# Minibinder substitutions against a periplasmic heavy metal sensor

Target, a periplasmic heavy metal sensor from the Bacteroidota/Chlorobiota group (possibly one domain of it): MKHTIFSLLIIFLISGHLFAQPGMNAQKRKEIKEMQLKYIINKLQLTNKEKNEFVPIYKNFTAEREKFFTEKHKTMRNFKQNSLNMSDQDLLNLADKFVNIDLQLAQLDKQYNEKFKKVLPPIKIILLYQAENEFKRELIKKMHHKQMKKMPPK

Starting minibinder, 71 residues: DELEEEAREFIASYGKLMEEVEKIKKKKKKKGEMTEEEADELVDRAENEFLKDLDDLLLVELQVILKNEDQ

The predicted pose of the binder on its target:
């Protein structure tokens, strides 16, 4: 009886330790994506009606876009890992794949631009694209600030 | 994972470029060859090059890295 309880406690501790790190980063990614969405909603000054119609469309857009970026990153990793063993034909196929992923991303942008026209006033569509760029620029500025703190004074 | 490694490479590349930009900026301003407005434009151009490479996946991973470093 005492050995059974002790063994279960050890298994529990080991299992908790093994799974803690992936769960924390997944939660952080979820929180970051919600923060990005809130940033967009605020910048566009959406009415309640606009928010209710726009948010599902925008979430689907970013989910689809994420799939193509995932494929692009995976394709580049495969090249980096296998480049010395790739034939000329493999390299030509890889080049076609990169170009096709970029085409699919542009086609996705065009598709969702048409969907945004149905639920947003035209000015807010422009503000959406500006807000996405501003969010990225804010991150770059944060990285710049952190880099300046790490640089020793001359 | 591999995407985290890519994000750290992005940070390192950004840091290296901005260090070179700051060196150029300091050298030319000391010689009187660059106005404050021209210096700001140089920084903006460097940042815009990194904006071109910043996709949704890197954007999230960079923020995870930065958030973890703030602890």
């Amino acid at each position: 009886m005492k050995h059974t309880i002790f063994s279960l406690l050890i298994i529990f501790l080991i299992s908790g330790h093994l799974f803690a790190q992936p769960g924390m980063n997944a939660q952080k990614r979820k929180e970051i994506k919600e923060m990005q969405l809130k940033y967009i909603i605020n910048k566009l000054q959406l009415t309640n009606k606009e928010k209710n119609e726009f948010v599902p469309i925008y979430k689907n857009f970013t989910a689809e876009r994420e799939k193509f970026f995932t494929e692009k990153h995976k394709t580049m990793r495969n090249f980096k890992q296998n480049s010395l063993n790739m034939s000329d034909q493999d390299l030509l196929n890889l080049a076609d794949k990169f170009v096709n992923i970029d085409l699919q991303l542009a086609q996705l942008d065009k598709q969702y631009n048409e969907k945004f026209k149905k639920v947003l006033p035209p000015i807010k569509i422009i503000l959406l694209y500006q807000a996405e760029n501003e969010f990225k620029r804010e991150l770059i500025k944060k990285m710049h600030h952190k880099q300046m703190k790490k640089m020793p004074p001359k | 994972d591999e995407l985290e490694e890519e994000a750290r490479e992005f940070i390192a590349s950004y840091g290296k470029l901005m260090e070179e930009v700051e060196k150029i900026k300091k050298k030319k301003k000391k010689k009187g060859e660059m106005t404050e407005e021209e210096a700001d434009e140089l920084v903006d151009r460097a940042e815009n090059e990194f904006l071109k490479d910043l996709d949704d996946l890197l954007l999230v991973e960079l923020q995870v890295i930065l958030k973890n470093e703030d602890q």

The site is largely helical and rich in lysine and arginine. Binder helix 1 lies along target I140, M143 and H144, with helix 2 alongside at K136, R137 and I140. Helix 3 covers target R29 to K33, R65 to H73, F135 and L139, while the binder's N-terminus reaches R29, H73 and R77.

All structures and binding effects here are model predictions, and nothing has been measured. Each round is built on and compared with the template, meaning the best design up to that point. Substitutions always refer to the binder.

## Round 1: L66D

Binder L66, in helix 3, rests against target K146 and hydrogen-bonds to it through the backbone. In the L66D variant, the predicted association is far weaker than in the template, which is kept.

The model finds no reliable placement for this variant. An aspartate near a lysine looks attractive, but it removes nonpolar surface and is a poor helix former, either of which could outweigh the favorable charge.

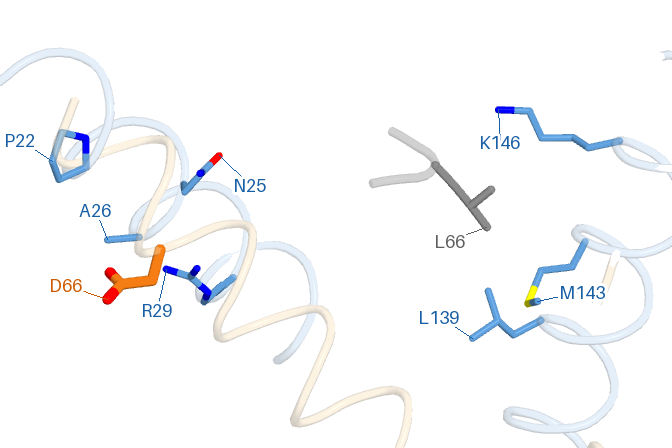
L66D overlaid on the template's pose near target L139, M143 and K146, with the old side chain gray, the new one orange and target residues blue. Throughout, dashed lines are the polar contacts of just the one model drawn; the description keeps to bonds found in a majority of the models.

## Round 2: F10I

Binder F10, in helix 1, lies on target I140 and M143. The modeled complex suggests that F10I loosens binding, so F10 stays.

I10 makes no lasting contact with the target. Binder L66 gains contact with target M143, but binder I11 loses it, and the salt bridge from binder E6 to target R77 disappears. Isoleucine is hydrophobic too, but probably lacks the ring's reach.

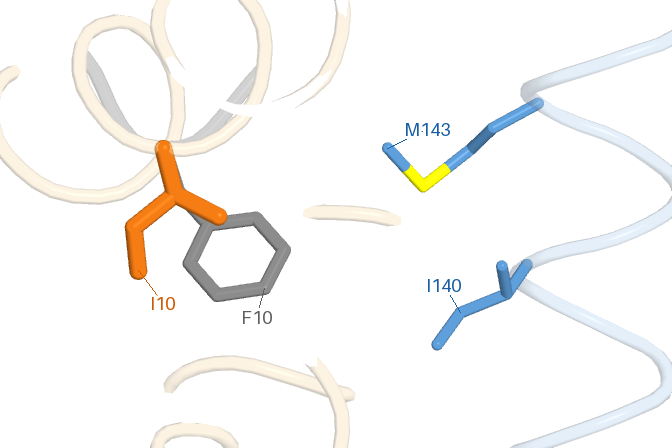
F10I beside target I140 and M143.

## Round 3: Y14F/L59T

Binder Y14, in helix 1, contacts target I140, M143 and H144, hydrogen-bonding to H144 and the I140 backbone. Binder L59, in helix 3, sits against target F135, K136 and L139. The double variant is predicted to bind far less tightly than the template and is dropped.

Its docking is too uncertain to read contacts from. Phenylalanine removes a hydroxyl, while threonine puts a small polar group on a mostly nonpolar patch. This round cannot separate the two effects.

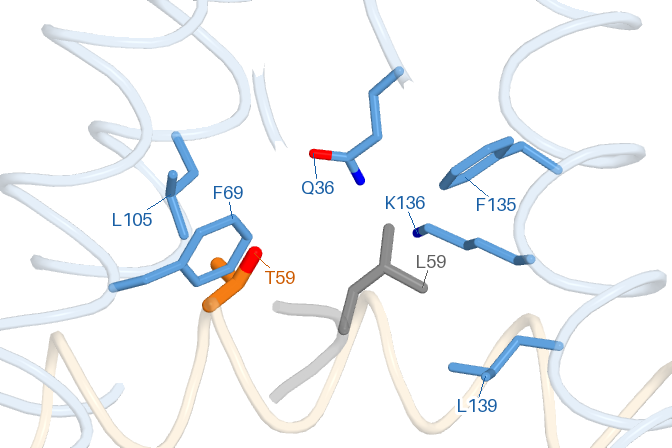
L59T overlaid on the template's pose near target F135, K136 and L139.

## Round 4: E61D

Binder E61, in helix 3, forms a salt bridge with target R29. With E61D, the binder is expected to grip the target much worse, and E61 is retained.

No convincing complex emerges. The charge is unchanged, so the likely causes are aspartate's shorter reach and its poorer fit in a helix.

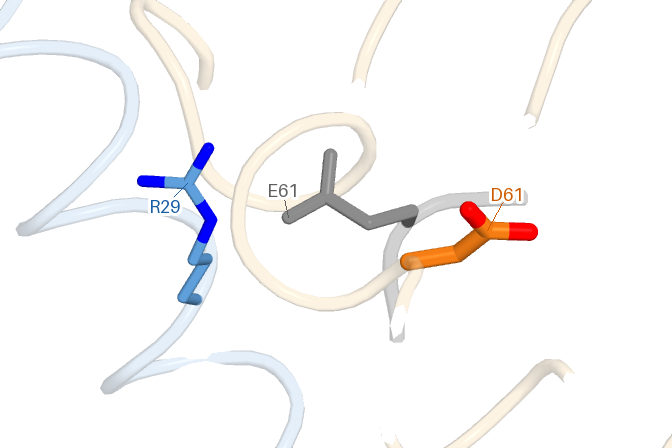
E61D overlaid on the template's pose beside target R29.

## Round 5: Y14E

This substitution puts an acid in place of binder Y14, the ring that contacts target I140, M143 and H144. Predicted binding holds steady with Y14E, and the template is unchanged.

E14 keeps only the M143 contact. Binder F10 loses touch with target I140, while binder E6 settles against target R77. The tyrosine's hydrogen bonds appear dispensable, perhaps because they barely repay the cost of taking polar groups out of water.

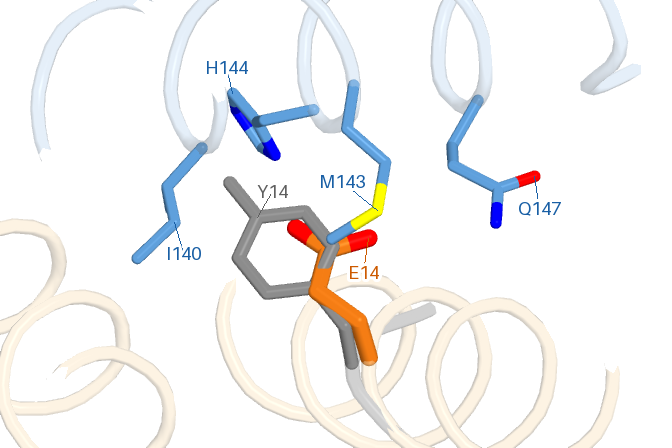
Y14E among target I140, M143, H144 and Q147.

## Round 6: E22D

Binder E22, further along helix 1, touches target M148. In the E22D variant, computed binding is about as strong as in the template, so the substitution is not adopted.

D22 touches target M151 instead. Trading one methionine for another at the edge of the site seems to cost little, in contrast to the same shortening at binder position 61.

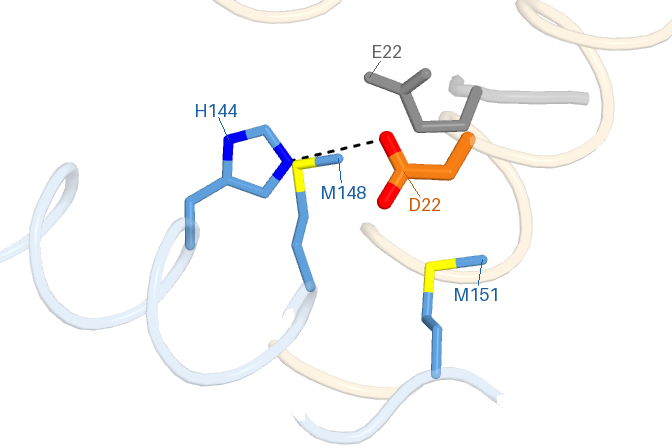
E22D near target H144, M148 and M151.

## Round 7: N68R

Binder N68, late in helix 3, hydrogen-bonds to target K28. The modeled complex suggests that N68R leaves binding essentially unchanged, and N68 stays.

R68 only grazes target N25. Elsewhere, binder E6 leans on target R77 and binder E9 forms a salt bridge with target K80. Either the K28 bond contributes little or these distant gains offset its loss.

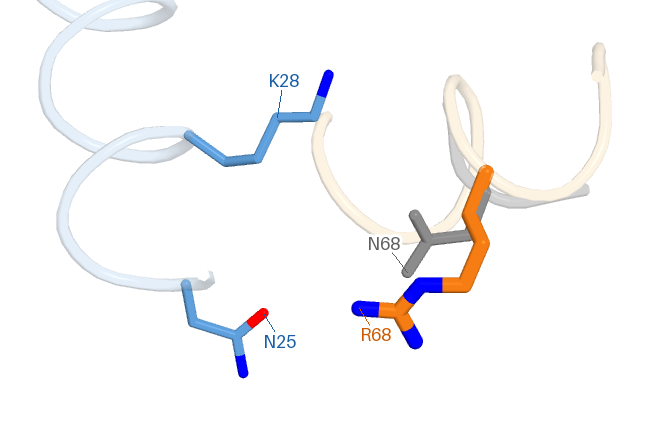
N68R beside target N25 and K28.

## Round 8: Y14N/E61D

Binder Y14 covers target I140, M143 and H144, and binder E61 pairs with target R29. The Y14N/E61D variant is predicted to bind much less tightly than the template and is set aside.

The model cannot place it with any certainty. E61D does this on its own in round 4, so the result says little about asparagine at position 14.

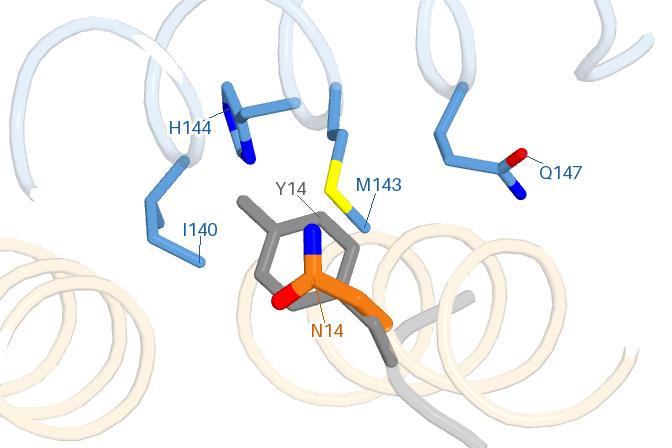
Y14N overlaid on the template's pose near target I140, M143 and H144.

## Round 9: D55L

Binder D55, in the loop before helix 3, touches target F69 and H73 and hydrogen-bonds to H73. With D55L, the modeled grip on the target is far worse, so D55 remains.

There is no dependable binding geometry to inspect. Leucine might suit F69, but its side chain cannot hydrogen-bond to H73. Aspartate just before a helix also often caps it, a role leucine fills poorly.

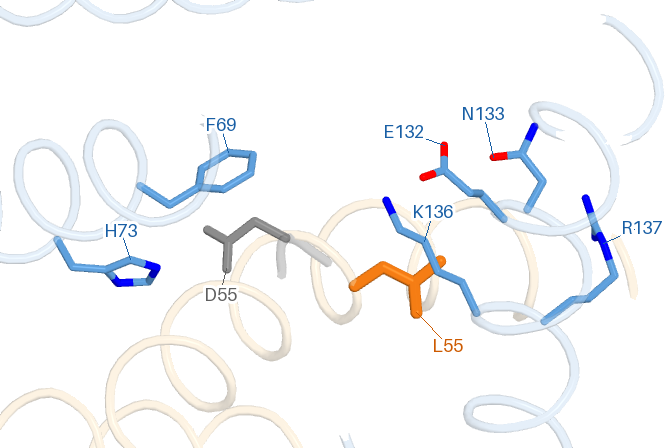
D55L overlaid on the template's pose near target F69, H73 and K136.

## Round 10: E47I/V64P

Binder E47, in helix 2, lies against target I140. Binder V64, in helix 3, only brushes target N25, K28, R29 and I32. Predicted binding deteriorates sharply with E47I/V64P, and neither substitution is kept.

The variant has no well-defined position on the target. Proline is a natural suspect because it interrupts a helix's backbone hydrogen bonds. However, E47I also removes an acid facing a basic surface, and neither is tested alone.

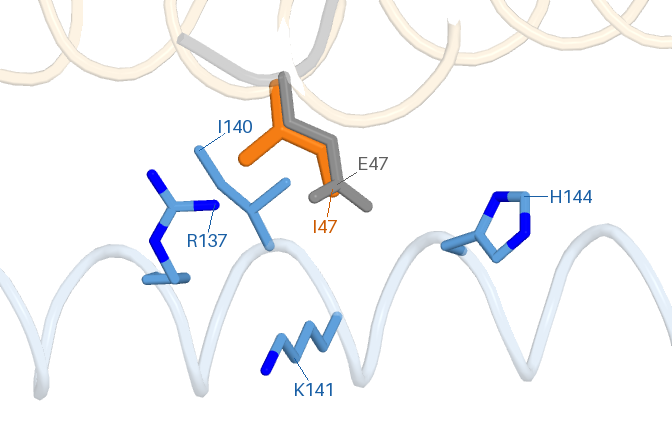
E47I near target R137, I140, K141 and H144.

## Round 11: D55W

Tryptophan replaces binder D55, the loop residue that meets target F69 and hydrogen-bonds to target H73. In the D55W variant, the computed association is far weaker than in the template, which stands.

As with leucine, the binding mode is unresolved. The shared result suggests that this position needs a small polar side chain more than extra hydrophobic surface.

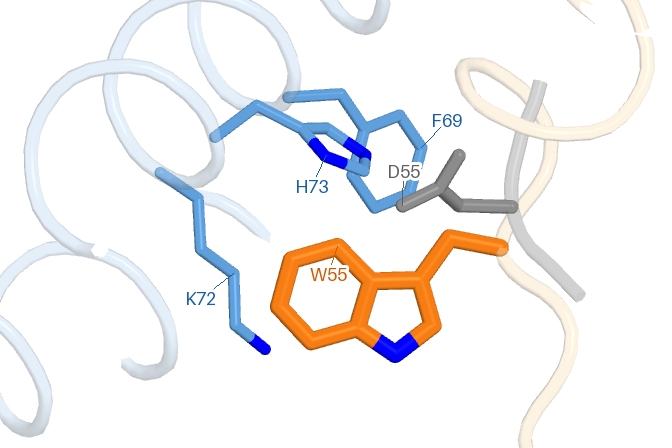
D55W overlaid on the template's pose near target F69, K72 and H73.

## Round 12: F10Y

This substitution adds a hydroxyl to binder F10, whose ring meets target I140 and M143. The modeled complex suggests that F10Y makes little difference to binding, so the template keeps F10.

Y10 holds M143 but not I140. Binder E6 gains contact with target R77, and binder L66 loses its backbone bond to target K146. Taken with F10I, this suggests that an aromatic ring reaching M143 is what matters here.

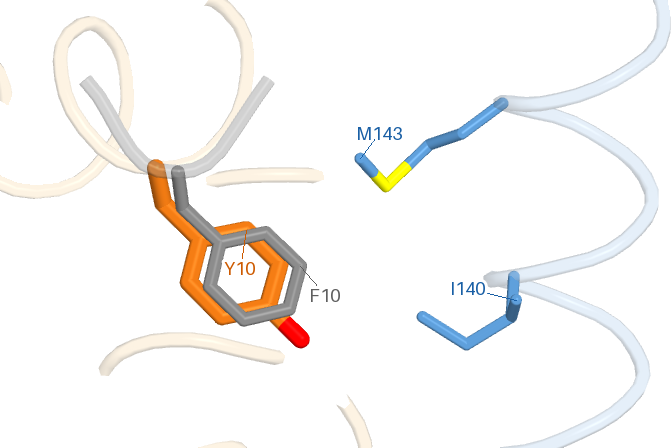
F10Y beside target I140 and M143.

## Round 13: D1F/G15Y

Binder D1, in the N-terminal loop, forms a salt bridge with target R29. Binder G15, in helix 1, scarcely reaches target Q147. The D1F/G15Y variant is predicted to bind more tightly and becomes the template.

F1 gives up R29 and lies across target T70, H73, K74 and R77, while Y15 rests on Q147. Binder E2 trades its packing against R77 for a backbone hydrogen bond, and binder E9 pairs with target K80. Binder E6 loses its hydrogen bond to H73.

Both rings add contact surface, and replacing glycine may also steady helix 1. The gain belongs to the pair, since neither substitution is isolated.

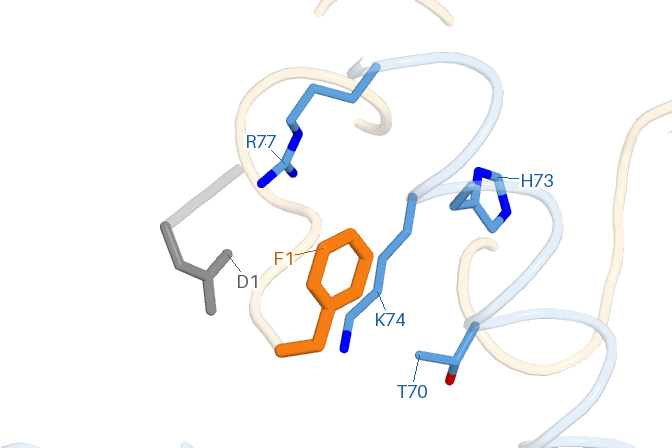
D1F among target T70, H73, K74 and R77, with the earlier binder overlaid on the variant's pose.

## Round 14: L59K/V64Y

In the new template, binder L59 sits against target F135, K136 and L139, and binder V64 against target R29 and I32. With L59K/V64Y, the binder is expected to grip far worse, and the pair is discarded.

The model settles on no trustworthy arrangement. Lysine would bring a positive charge onto a nonpolar patch beside K136, and tyrosine may crowd the space valine occupies. Either could be responsible.

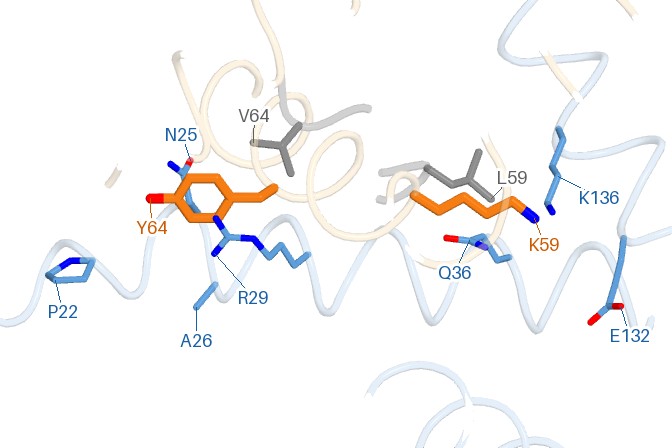
L59K/V64Y overlaid on the template's pose near target N25, R29, Q36 and K136.

## Round 15: E19S/L57H

Binder E19, in helix 1, now only skims target Q147. Binder L57, in helix 3, nestles among target E66, F69, T70 and H73. Predicted binding deteriorates with E19S/L57H, so the template stays.

S19 remains marginal, near Q147 and M151. H57 hydrogen-bonds to E66 and T70 but loses F69 and H73. Binder D56 loses its packing against target R65 and sits near the like-charged target E132, although binder E5 gains a salt bridge to target R77. The new polar bonds probably fail to replace leucine's fit against the rings, though E19S may also contribute.

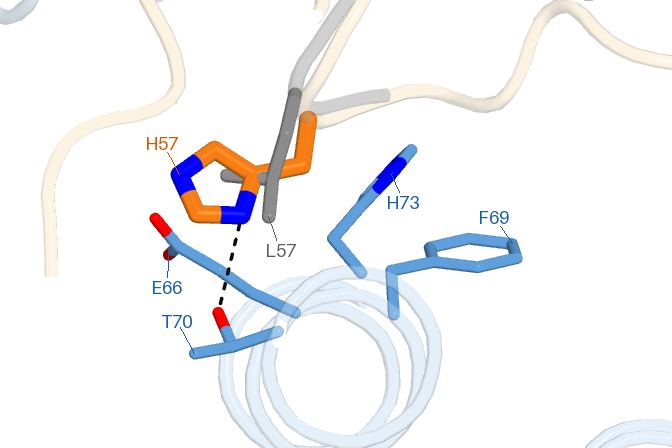
L57H among target E66, F69, T70 and H73.

## Round 16: D56M/E61Q

Both positions are in helix 3. Binder D56 touches target F69 and forms a salt bridge with target R65, while binder E61 forms one with target R29. In the D56M/E61Q variant, computed binding is weaker than in the template, and both acids are retained.

M56 shifts to target Q36, F135 and K136, and Q61 hardly meets R29. Binder F10 loses target I140, and binder L51 loses target K136 and R137. Removing the salt bridges is the likely cost, though the share of each is unknown.

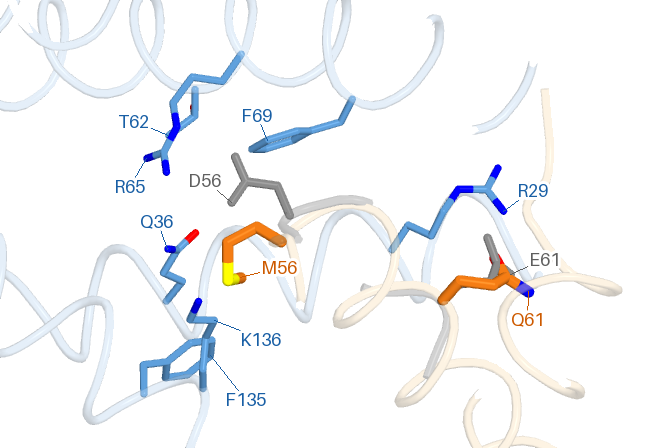
D56M/E61Q near target R29, Q36, R65, F135 and K136.

## Round 17: Y14F

In the current template, binder Y14 contacts target I140, M143 and H144 and hydrogen-bonds to H144. The modeled complex suggests that Y14F tightens binding, and the variant becomes the template.

F14 keeps the same neighbors without the hydrogen bond. Binder M18 and V43 now contact H144, and binder E47 hydrogen-bonds to it. Removing the hydroxyl may let these residues close around the histidine, consistent with Y14E showing that the tyrosine's bonds are expendable. This also points to L59T as the problem in round 3, although the template has changed since then.

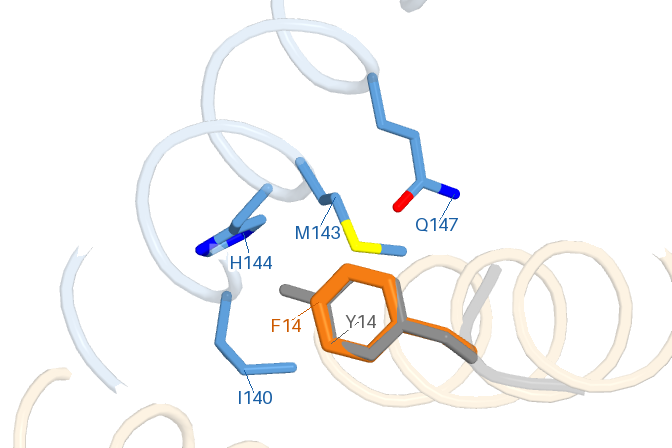
Y14F among target I140, M143, H144 and Q147.

## Final design

The best design carries D1F/Y14F/G15Y. It is predicted to bind far better than the starting minibinder, and the model is confident in its interface.

Final sequence: FELEEEAREFIASFYKLMEEVEKIKKKKKKKGEMTEEEADELVDRAENEFLKDLDDLLLVELQVILKNEDQ

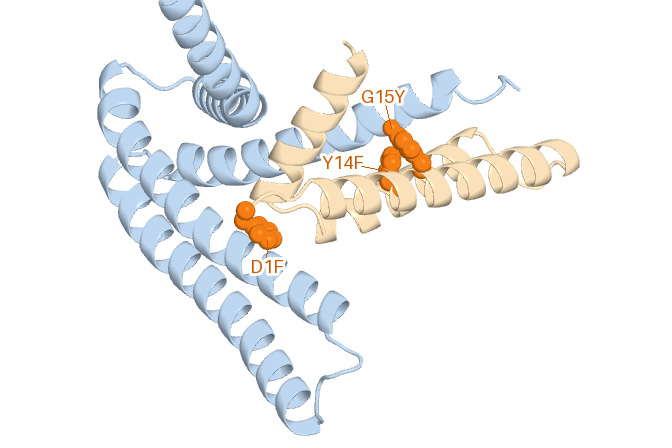
The whole final complex, with the target pale blue, the binder pale orange and side chains that differ from the start shown as orange spheres.

## What this target wants from a binder

The predictions favor aromatic rings on helix 1 facing target I140, M143 and H144. Binder position 10 takes phenylalanine or tyrosine over isoleucine, and position 14 does best with phenylalanine. Rings at positions 1 and 15, reaching target T70 to R77 and Q147, are favored as a pair.

Around helix 3, the predictions favor aspartate at binder position 55 for target H73, full-length glutamate at 61 for target R29, and leucine over aspartate at 66. Double substitutions give less direct support for aspartate at 56 against target R65, leucine at 57 against F69 and H73, and leucine at 59 against F135 and L139. Binder positions 22 and 68 tolerate the changes tried.

The predictions argue against large hydrophobic residues at 55, shortening the acid at 61, and probably polar residues at 57 or 59 and proline or bulky rings at 64. An acid or an extra hydrogen bond does not guarantee better predicted binding, even on this basic surface: the side chain also needs the right length and shape.